# Substitutions in a minibinder against a HicB-like antitoxin domain

An isoleucine in a loop of the target presents a hydrophobic patch amid polar side chains and accessible backbone. This target is a HicB-like antitoxin of toxin-antitoxin system domain-containing protein from Acidobacteriota, and its designed partner is a helical minibinder of 82 residues.

Target sequence, possibly one domain of the protein: MAELSYRVFYERLAEGGYQVIVPALPEIITYGRTLDEAREMAQDAILCHIKGLLKDGEEIPEDSSLSGPPICEELQVSV

Starting binder: QSYLERFRELFEYYAPRFPSPSVLEIARTLARRFETVIERRERAVARARAAGDEAALARAQSRLERILPSAEGVFDFLANSQ

The two are predicted to dock like this:
Amino acid sequence: MAELSYRVFYERLAEGGYQVIVPALPEIITYGRTLDEAREMAQDAILCHIKGLLKDGEEIPEDSSLSGPPICEELQVSV
Amino acid sequence: QSYLERFRELFEYYAPRFPSPSVLEIARTLARRFETVIERRERAVARARAAGDEAALARAQSRLERILPSAEGVFDFLANSQ
Repeated sequence: MAELSYRVFYERLAEGGYQVIVPALPEIITYGRTLDEAREMAQDAILCHIKGLLKDGEEIPEDSSLSGPPICEELQVSV
Repeated sequence: QSYLERFRELFEYYAPRFPSPSVLEIARTLARRFETVIERRERAVARARAAGDEAALARAQSRLERILPSAEGVFDFLANSQ
């Protein structure tokens, strides 16, 4: 059994909850009411998508951002 | 009937079944992403067909065909949310 890893971004929606974005698998479109639910939905959707690719004999896309997570920082400016 | 038209029919089926205006708006946000992906996949099918690349065509068609079941699953989940 191979281990696969994909970066996932969770974007909060104005209506509440989080939509899921998987840059390497743009077909993955799902949602959760909480971050925990969105994570579970993302894991399930990714697994289902990969199983479909395997069934069809397609190559499994690699996560192109394997060099590390995005860097986030806060900058202070004076106006 | 194109996949984009089929997707729009799927959304119209679910639209009155979402439990609240907030859930409907969440579904609309996700629907715009589904339409974008469908359009890109339809263009990929067209490119593979024009190139005569049968392996690429089969892959592109398979990816396009899977979008509607995936969208249905998401909309069904939202329609049954509280």

Nothing here was measured at the bench: the structures and all effects on binding are a model's predictions.

Binder helix 2 crosses that isoleucine, I29, and the neighboring strands, while helix 3 reaches from the target's acidic D56 and E58 to its Y31 and M41. Substitutions are always in the binder. Each mutant is compared with the parent, the best design so far, which stays in place unless a mutant improves on it.

## Helix 3 and the acidic patch

R66Q/L78M is predicted to weaken binding greatly. Binder R66 forms salt bridges with target D56 and E58, whereas the shorter, neutral glutamine only grazes D56. At position 78, methionine rests on target Y31 as leucine does. Lost charge pairing is the likelier cause, though this mutant cannot separate the two substitutions.

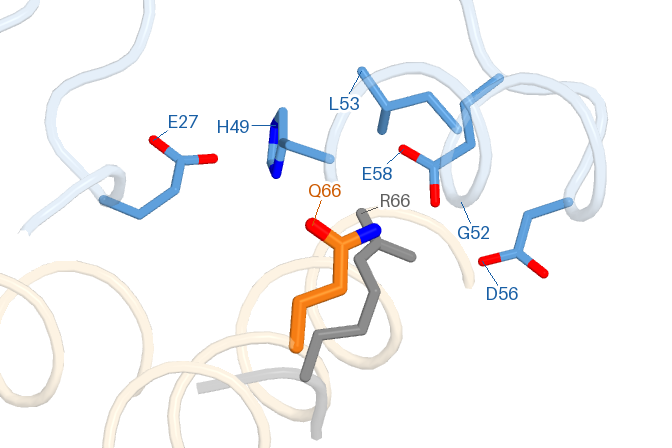
R66Q near target D56 and E58, with the old side chain gray, the new one orange and target residues blue. Only one of the repeated predictions is pictured each time, with dashes for its possible hydrogen bonds; a bond that most other predictions lack is treated as absent in the text.

S70M, further along helix 3, is predicted to be tolerated, with no clear gain. The serine has no stable contact, while methionine reaches target E27 and I28, and binder R66 now meets target L53. Extra contact does not necessarily make a better design.

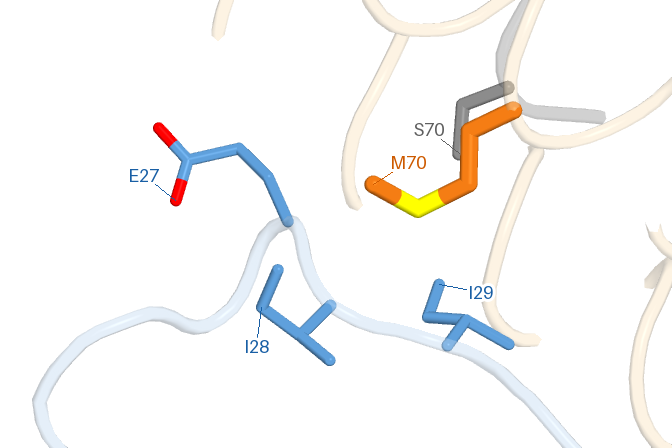
S70M beside target E27, I28 and I29.

## Helix 2 across the strands

The calculation strongly disfavors R33W. Binder R33 hydrogen-bonds to target Q19 and the backbone of V20 and I28, while lying against I29. With tryptophan, no reliable binding arrangement emerges. A rigid ring probably cannot replace arginine's long reach and spread of hydrogen-bond donors.

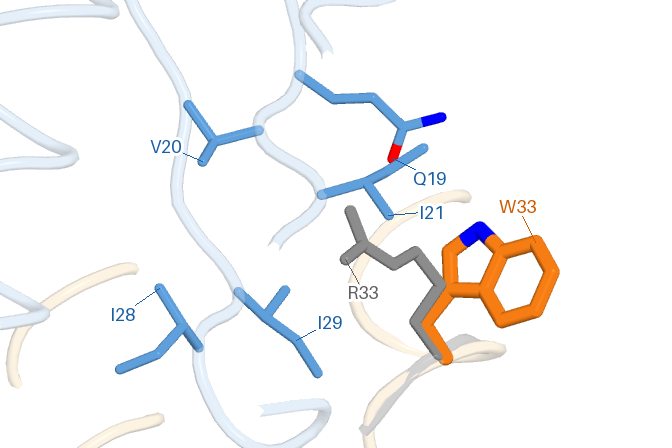
R33W, laid onto the parent's pose, with target Q19, V20, I28 and I29.

E25M is expected to reduce affinity sharply. Binder E25 sits against target E15, so removing one of these like charges might seem helpful, yet the model can no longer place the binder with confidence. The contacts do not explain the result.

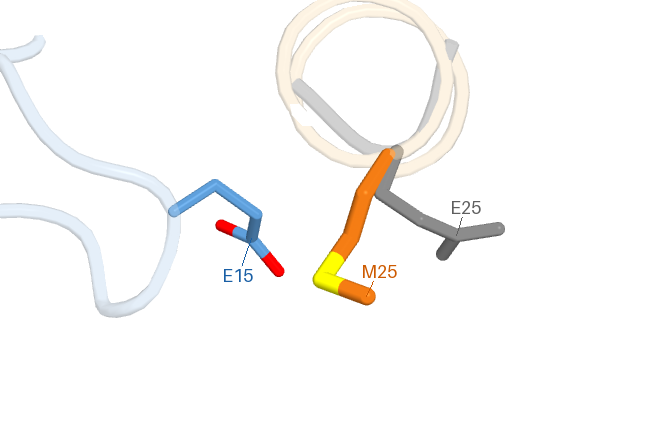
E25M, laid onto the parent's pose, next to target E15.

T29N/R33A is predicted to be severely damaging, and its position on the target is uncertain. Binder T29 only brushes target L13 and Q19, whereas alanine at 33 removes all of the arginine's side-chain hydrogen bonds. That loss is the more plausible explanation, although the asparagine may contribute.

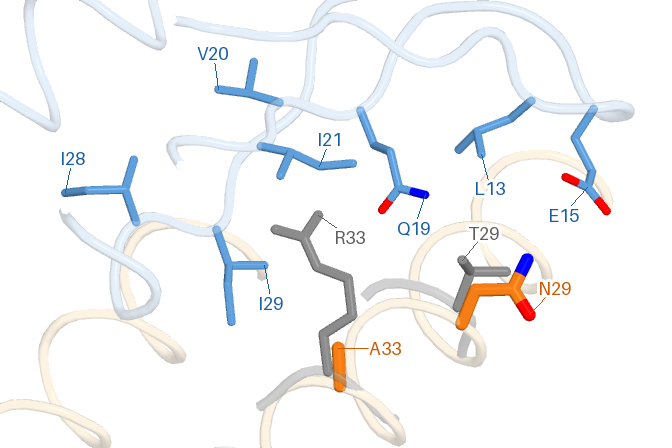
T29N/R33A, laid onto the parent's pose, with target L13, Q19, V20, I28 and I29.

## Between target E27 and E58

R63K is predicted to weaken binding. On helix 3, R63 forms salt bridges with both target E27 and E58. Lysine keeps the charge but scarcely reaches either, and binder R59 loses contact with E58. Arginine's broad guanidinium group seems better suited to spanning separate carboxylates.

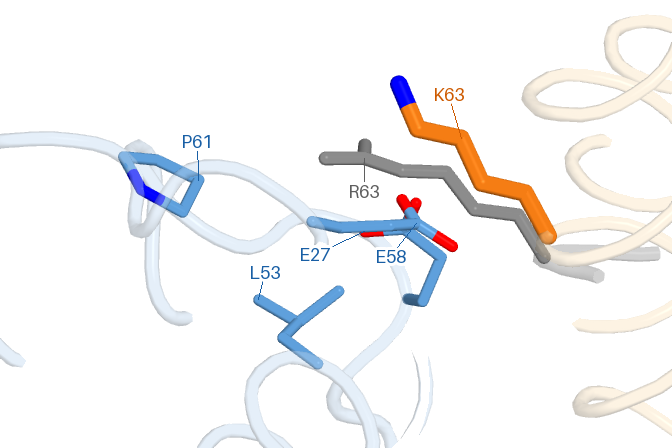
R63K with target E27, L53 and E58.

## The hydrophobic face of helix 2

F34Y leaves predicted binding essentially unchanged. Both rings lie against target I29, and tyrosine adds a hydrogen bond to its backbone. That bond may only repay the cost of taking the hydroxyl out of water.

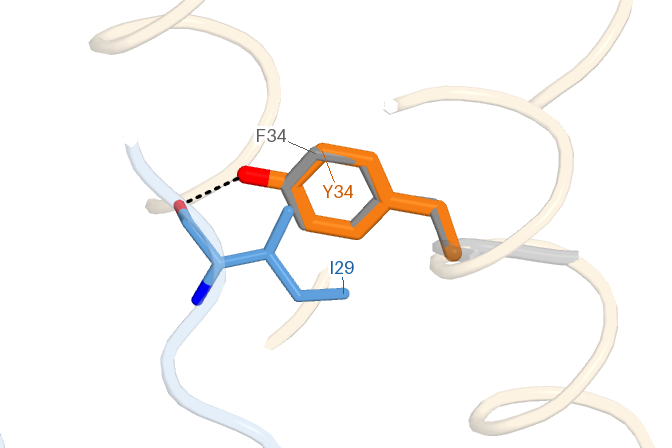
F34Y beside target I29.

I26V is likewise neutral in the calculation. Valine is smaller by a methylene group but keeps isoleucine's contacts with target L13, E15 and Y31, so either branched hydrophobic residue appears to serve.

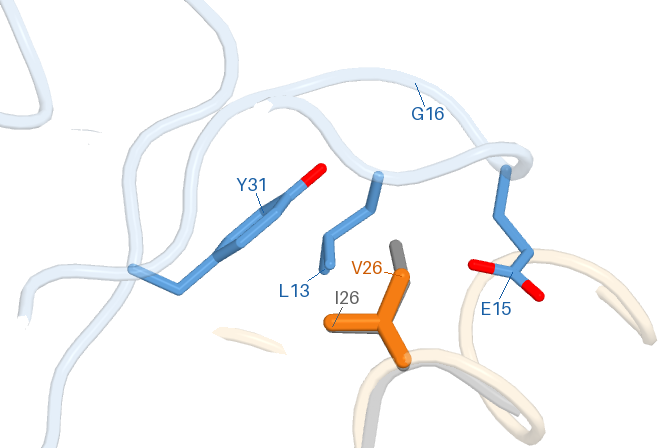
I26V with target L13, E15 and Y31.

I26R, at the same position, is expected to reduce affinity drastically, and no dependable complex is modelled. Although target E15 offers an opposite charge, the spot beside L13 and Y31 probably suits a compact nonpolar side chain better than a long, charged one.

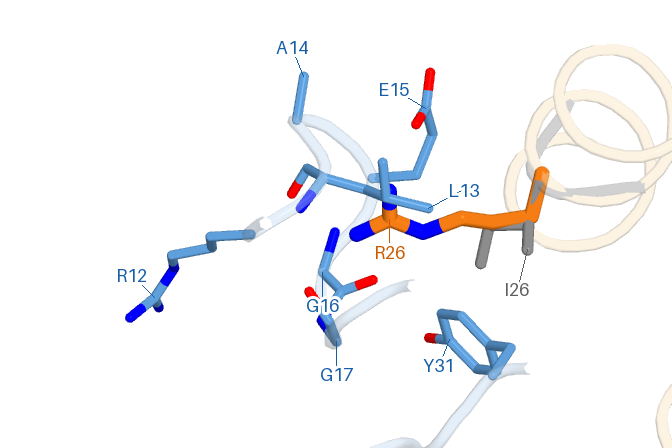
I26R, laid onto the parent's pose, near target L13, E15 and Y31.

## The margins of the interface

V45A is predicted to be advantageous, and this mutant becomes the parent. Neither residue at this helix 2 position makes steady contact with the target. Elsewhere, binder R63 gains contact with target L53, and binder R41 stops packing against target E27 but keeps its salt bridge. The effect is presumably indirect, perhaps a shift in how the helices settle together.

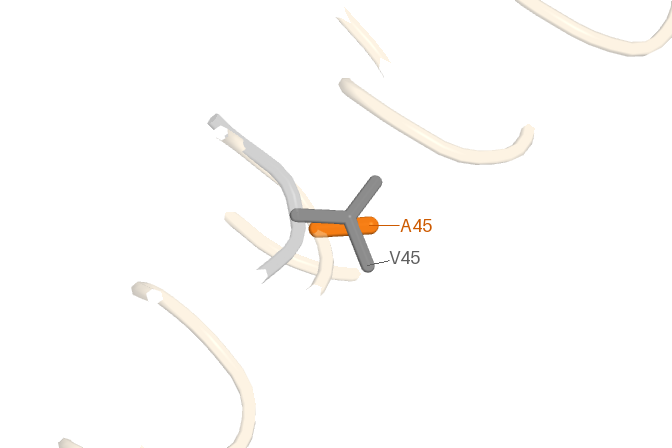
V45A, with no target residue close enough to be drawn.

The calculation disfavors Q61E/F77V, both on helix 3. Position 61 stays clear of the target with either residue. Binder F77 lies against target E37 and M41, while the shorter valine retains only a glancing contact with M41. Lost reach may be responsible, but the added negative charge cannot be excluded.

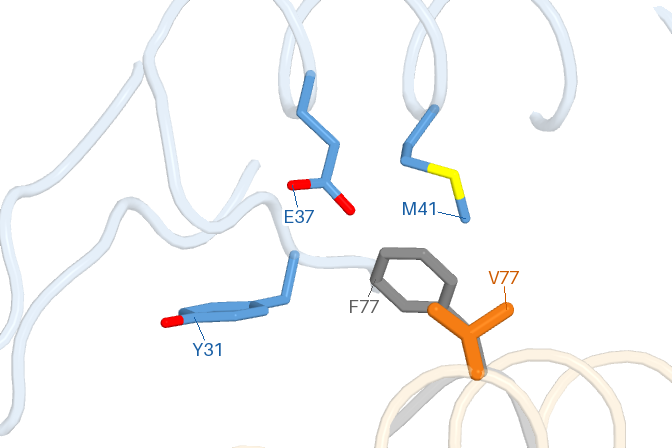
F77V with target Y31, E37 and M41.

## The target helix around G52

R66Q, now alone in the V45A parent, is predicted to weaken binding greatly. The arginine rests on target G52 and pairs with D56 and E58. Glutamine instead hydrogen-bonds to target H49; binder S62 gains a hydrogen bond to target E58, and binder R63 leaves target L53. Neutral hydrogen bonds apparently cannot replace the salt bridges, which suggests that R66Q could also account for the result of R66Q/L78M.

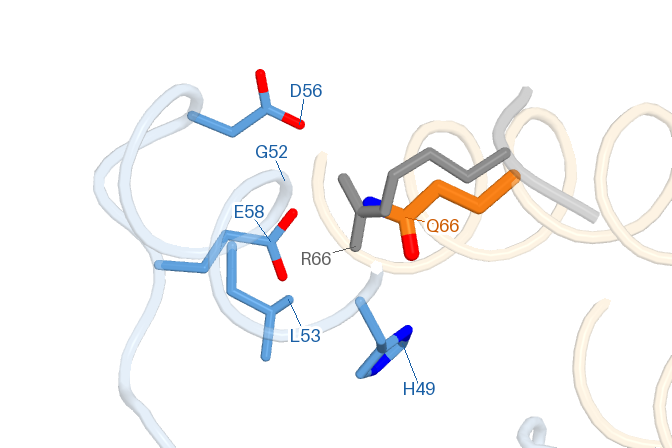
R66Q among target H49, G52, D56 and E58.

## Around target E15, E27 and M41

S22P/I67L is expected to enhance affinity and is carried forward. Binder S22 hardly meets target E15, whereas proline sits against it and, at the start of helix 2, may also stiffen the backbone. On helix 3, leucine reaches target E27, with which isoleucine has no stable contact. Either substitution, or both, could supply the gain.

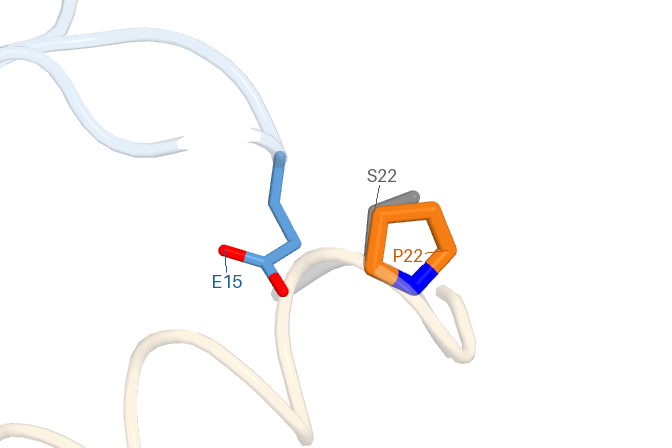
S22P next to target E15.

R33M/V37D/F77N is strongly disfavored by the calculation. Methionine still lies against target Q19 and I29 but cannot make arginine's hydrogen bonds. Aspartate replaces a valine resting on target E27, bringing a like charge nearby and keeping little contact, and binder L67 also leaves E27. Asparagine maintains contact with target M41 and hydrogen-bonds to target E37 and, through its own backbone, to the target's R33. These and other new contacts do not compensate. No single cause is isolated, but the result fits the other replacements of binder R33.

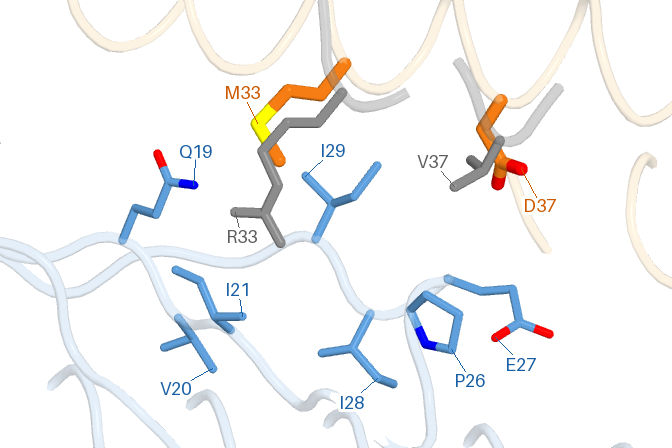
R33M and V37D with target Q19, V20, E27, I28 and I29.

R41L/A44V/F77R is predicted to strengthen binding, making it the new parent. Leucine at 41 gives up a salt bridge with target E27, and position 44 remains away from the target. Arginine at 77 loses phenylalanine's contact with target E37, but its long chain stays against target M41 and it adds a hydrogen bond to target T30. Binder L30 gains contact with target Y31, while binder L67 loses E27. The arginine is a plausible contributor, but the credit belongs to the set.

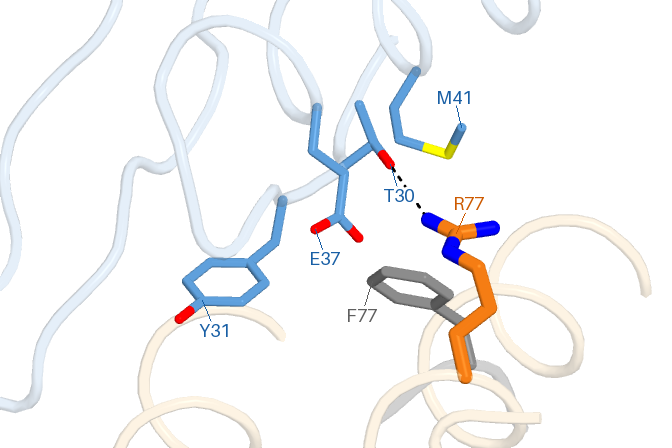
F77R with target T30, Y31, E37 and M41.

F34P/R63H is predicted to be highly damaging. Proline still touches target I29 but is liable to distort the middle of helix 2. Histidine hydrogen-bonds to target E27, in place of salt bridges to both E27 and E58. Contacts shift along helix 2: binder P22, I26 and L30 lose target E15, L13 and I29 respectively, while new contacts form with target Q19, I21 and P26. Both substitutions may contribute.

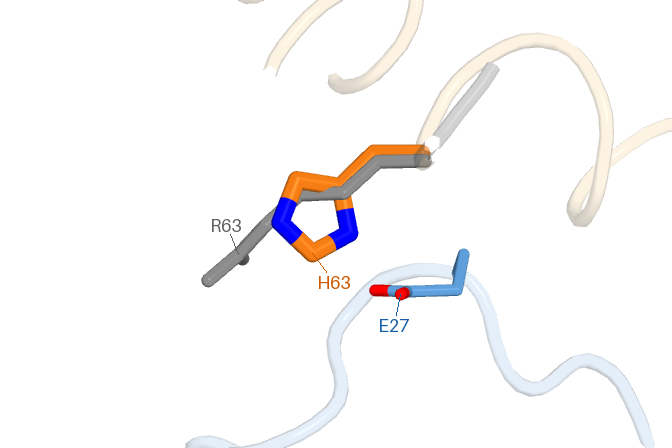
R63H beside target E27, with the parent laid onto the mutant's pose.

## What the target wants from a binder

The best design carries S22P/R41L/A44V/V45A/I67L/F77R. Its interface is modelled with confidence, and it is predicted to bind far better than the starting design.

Its sequence: QSYLERFRELFEYYAPRFPSPPVLEIARTLARRFETVIERLERVAARARAAGDEAALARAQSRLERLLPSAEGVFDRLANSQ

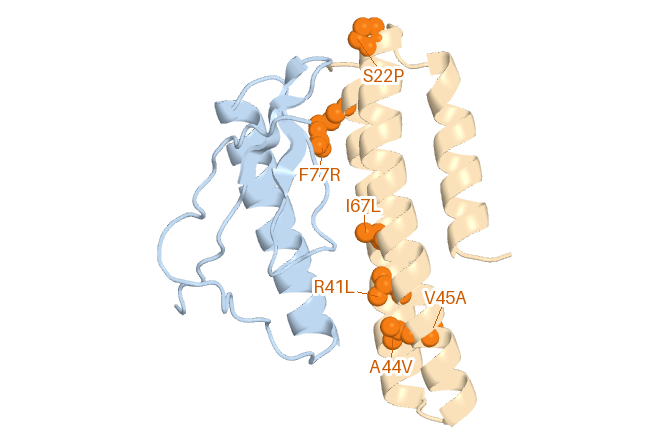
The final complex, with the target pale blue, the binder pale orange and side chains that differ from the start as orange spheres.

The predictions favor arginine at three binder positions. R33 hydrogen-bonds to target Q19 and the backbone of V20 and I28; R63 bridges target E27 and E58; and R66 pairs with target D56 and, in the best design, hydrogen-bonds to the backbone of G52. Every mutant that replaces one of them is disfavored, even when lysine preserves the charge at 63.

Around these, the predictions favor a largely nonpolar surface: isoleucine or valine at 26 against target L13 and Y31, and phenylalanine or tyrosine at 34 against target I29. Binder L30, V37, V74 and L78 complete this surface, though none is tested alone. Position 77 appears to suit a side chain long enough to lie along target M41. Alanine at 45 is favored on its own, while the other retained substitutions are supported only in their combinations.

The calculations argue against arginine at 26 and against exchanging E25 for methionine, despite the like charge beside it. Proline at 34 and aspartate at 37 are also suspect, although each appears only alongside the loss of a key arginine. Added contacts, as with S70M and F34Y, need not improve predicted binding, so preserving the arginine network comes first.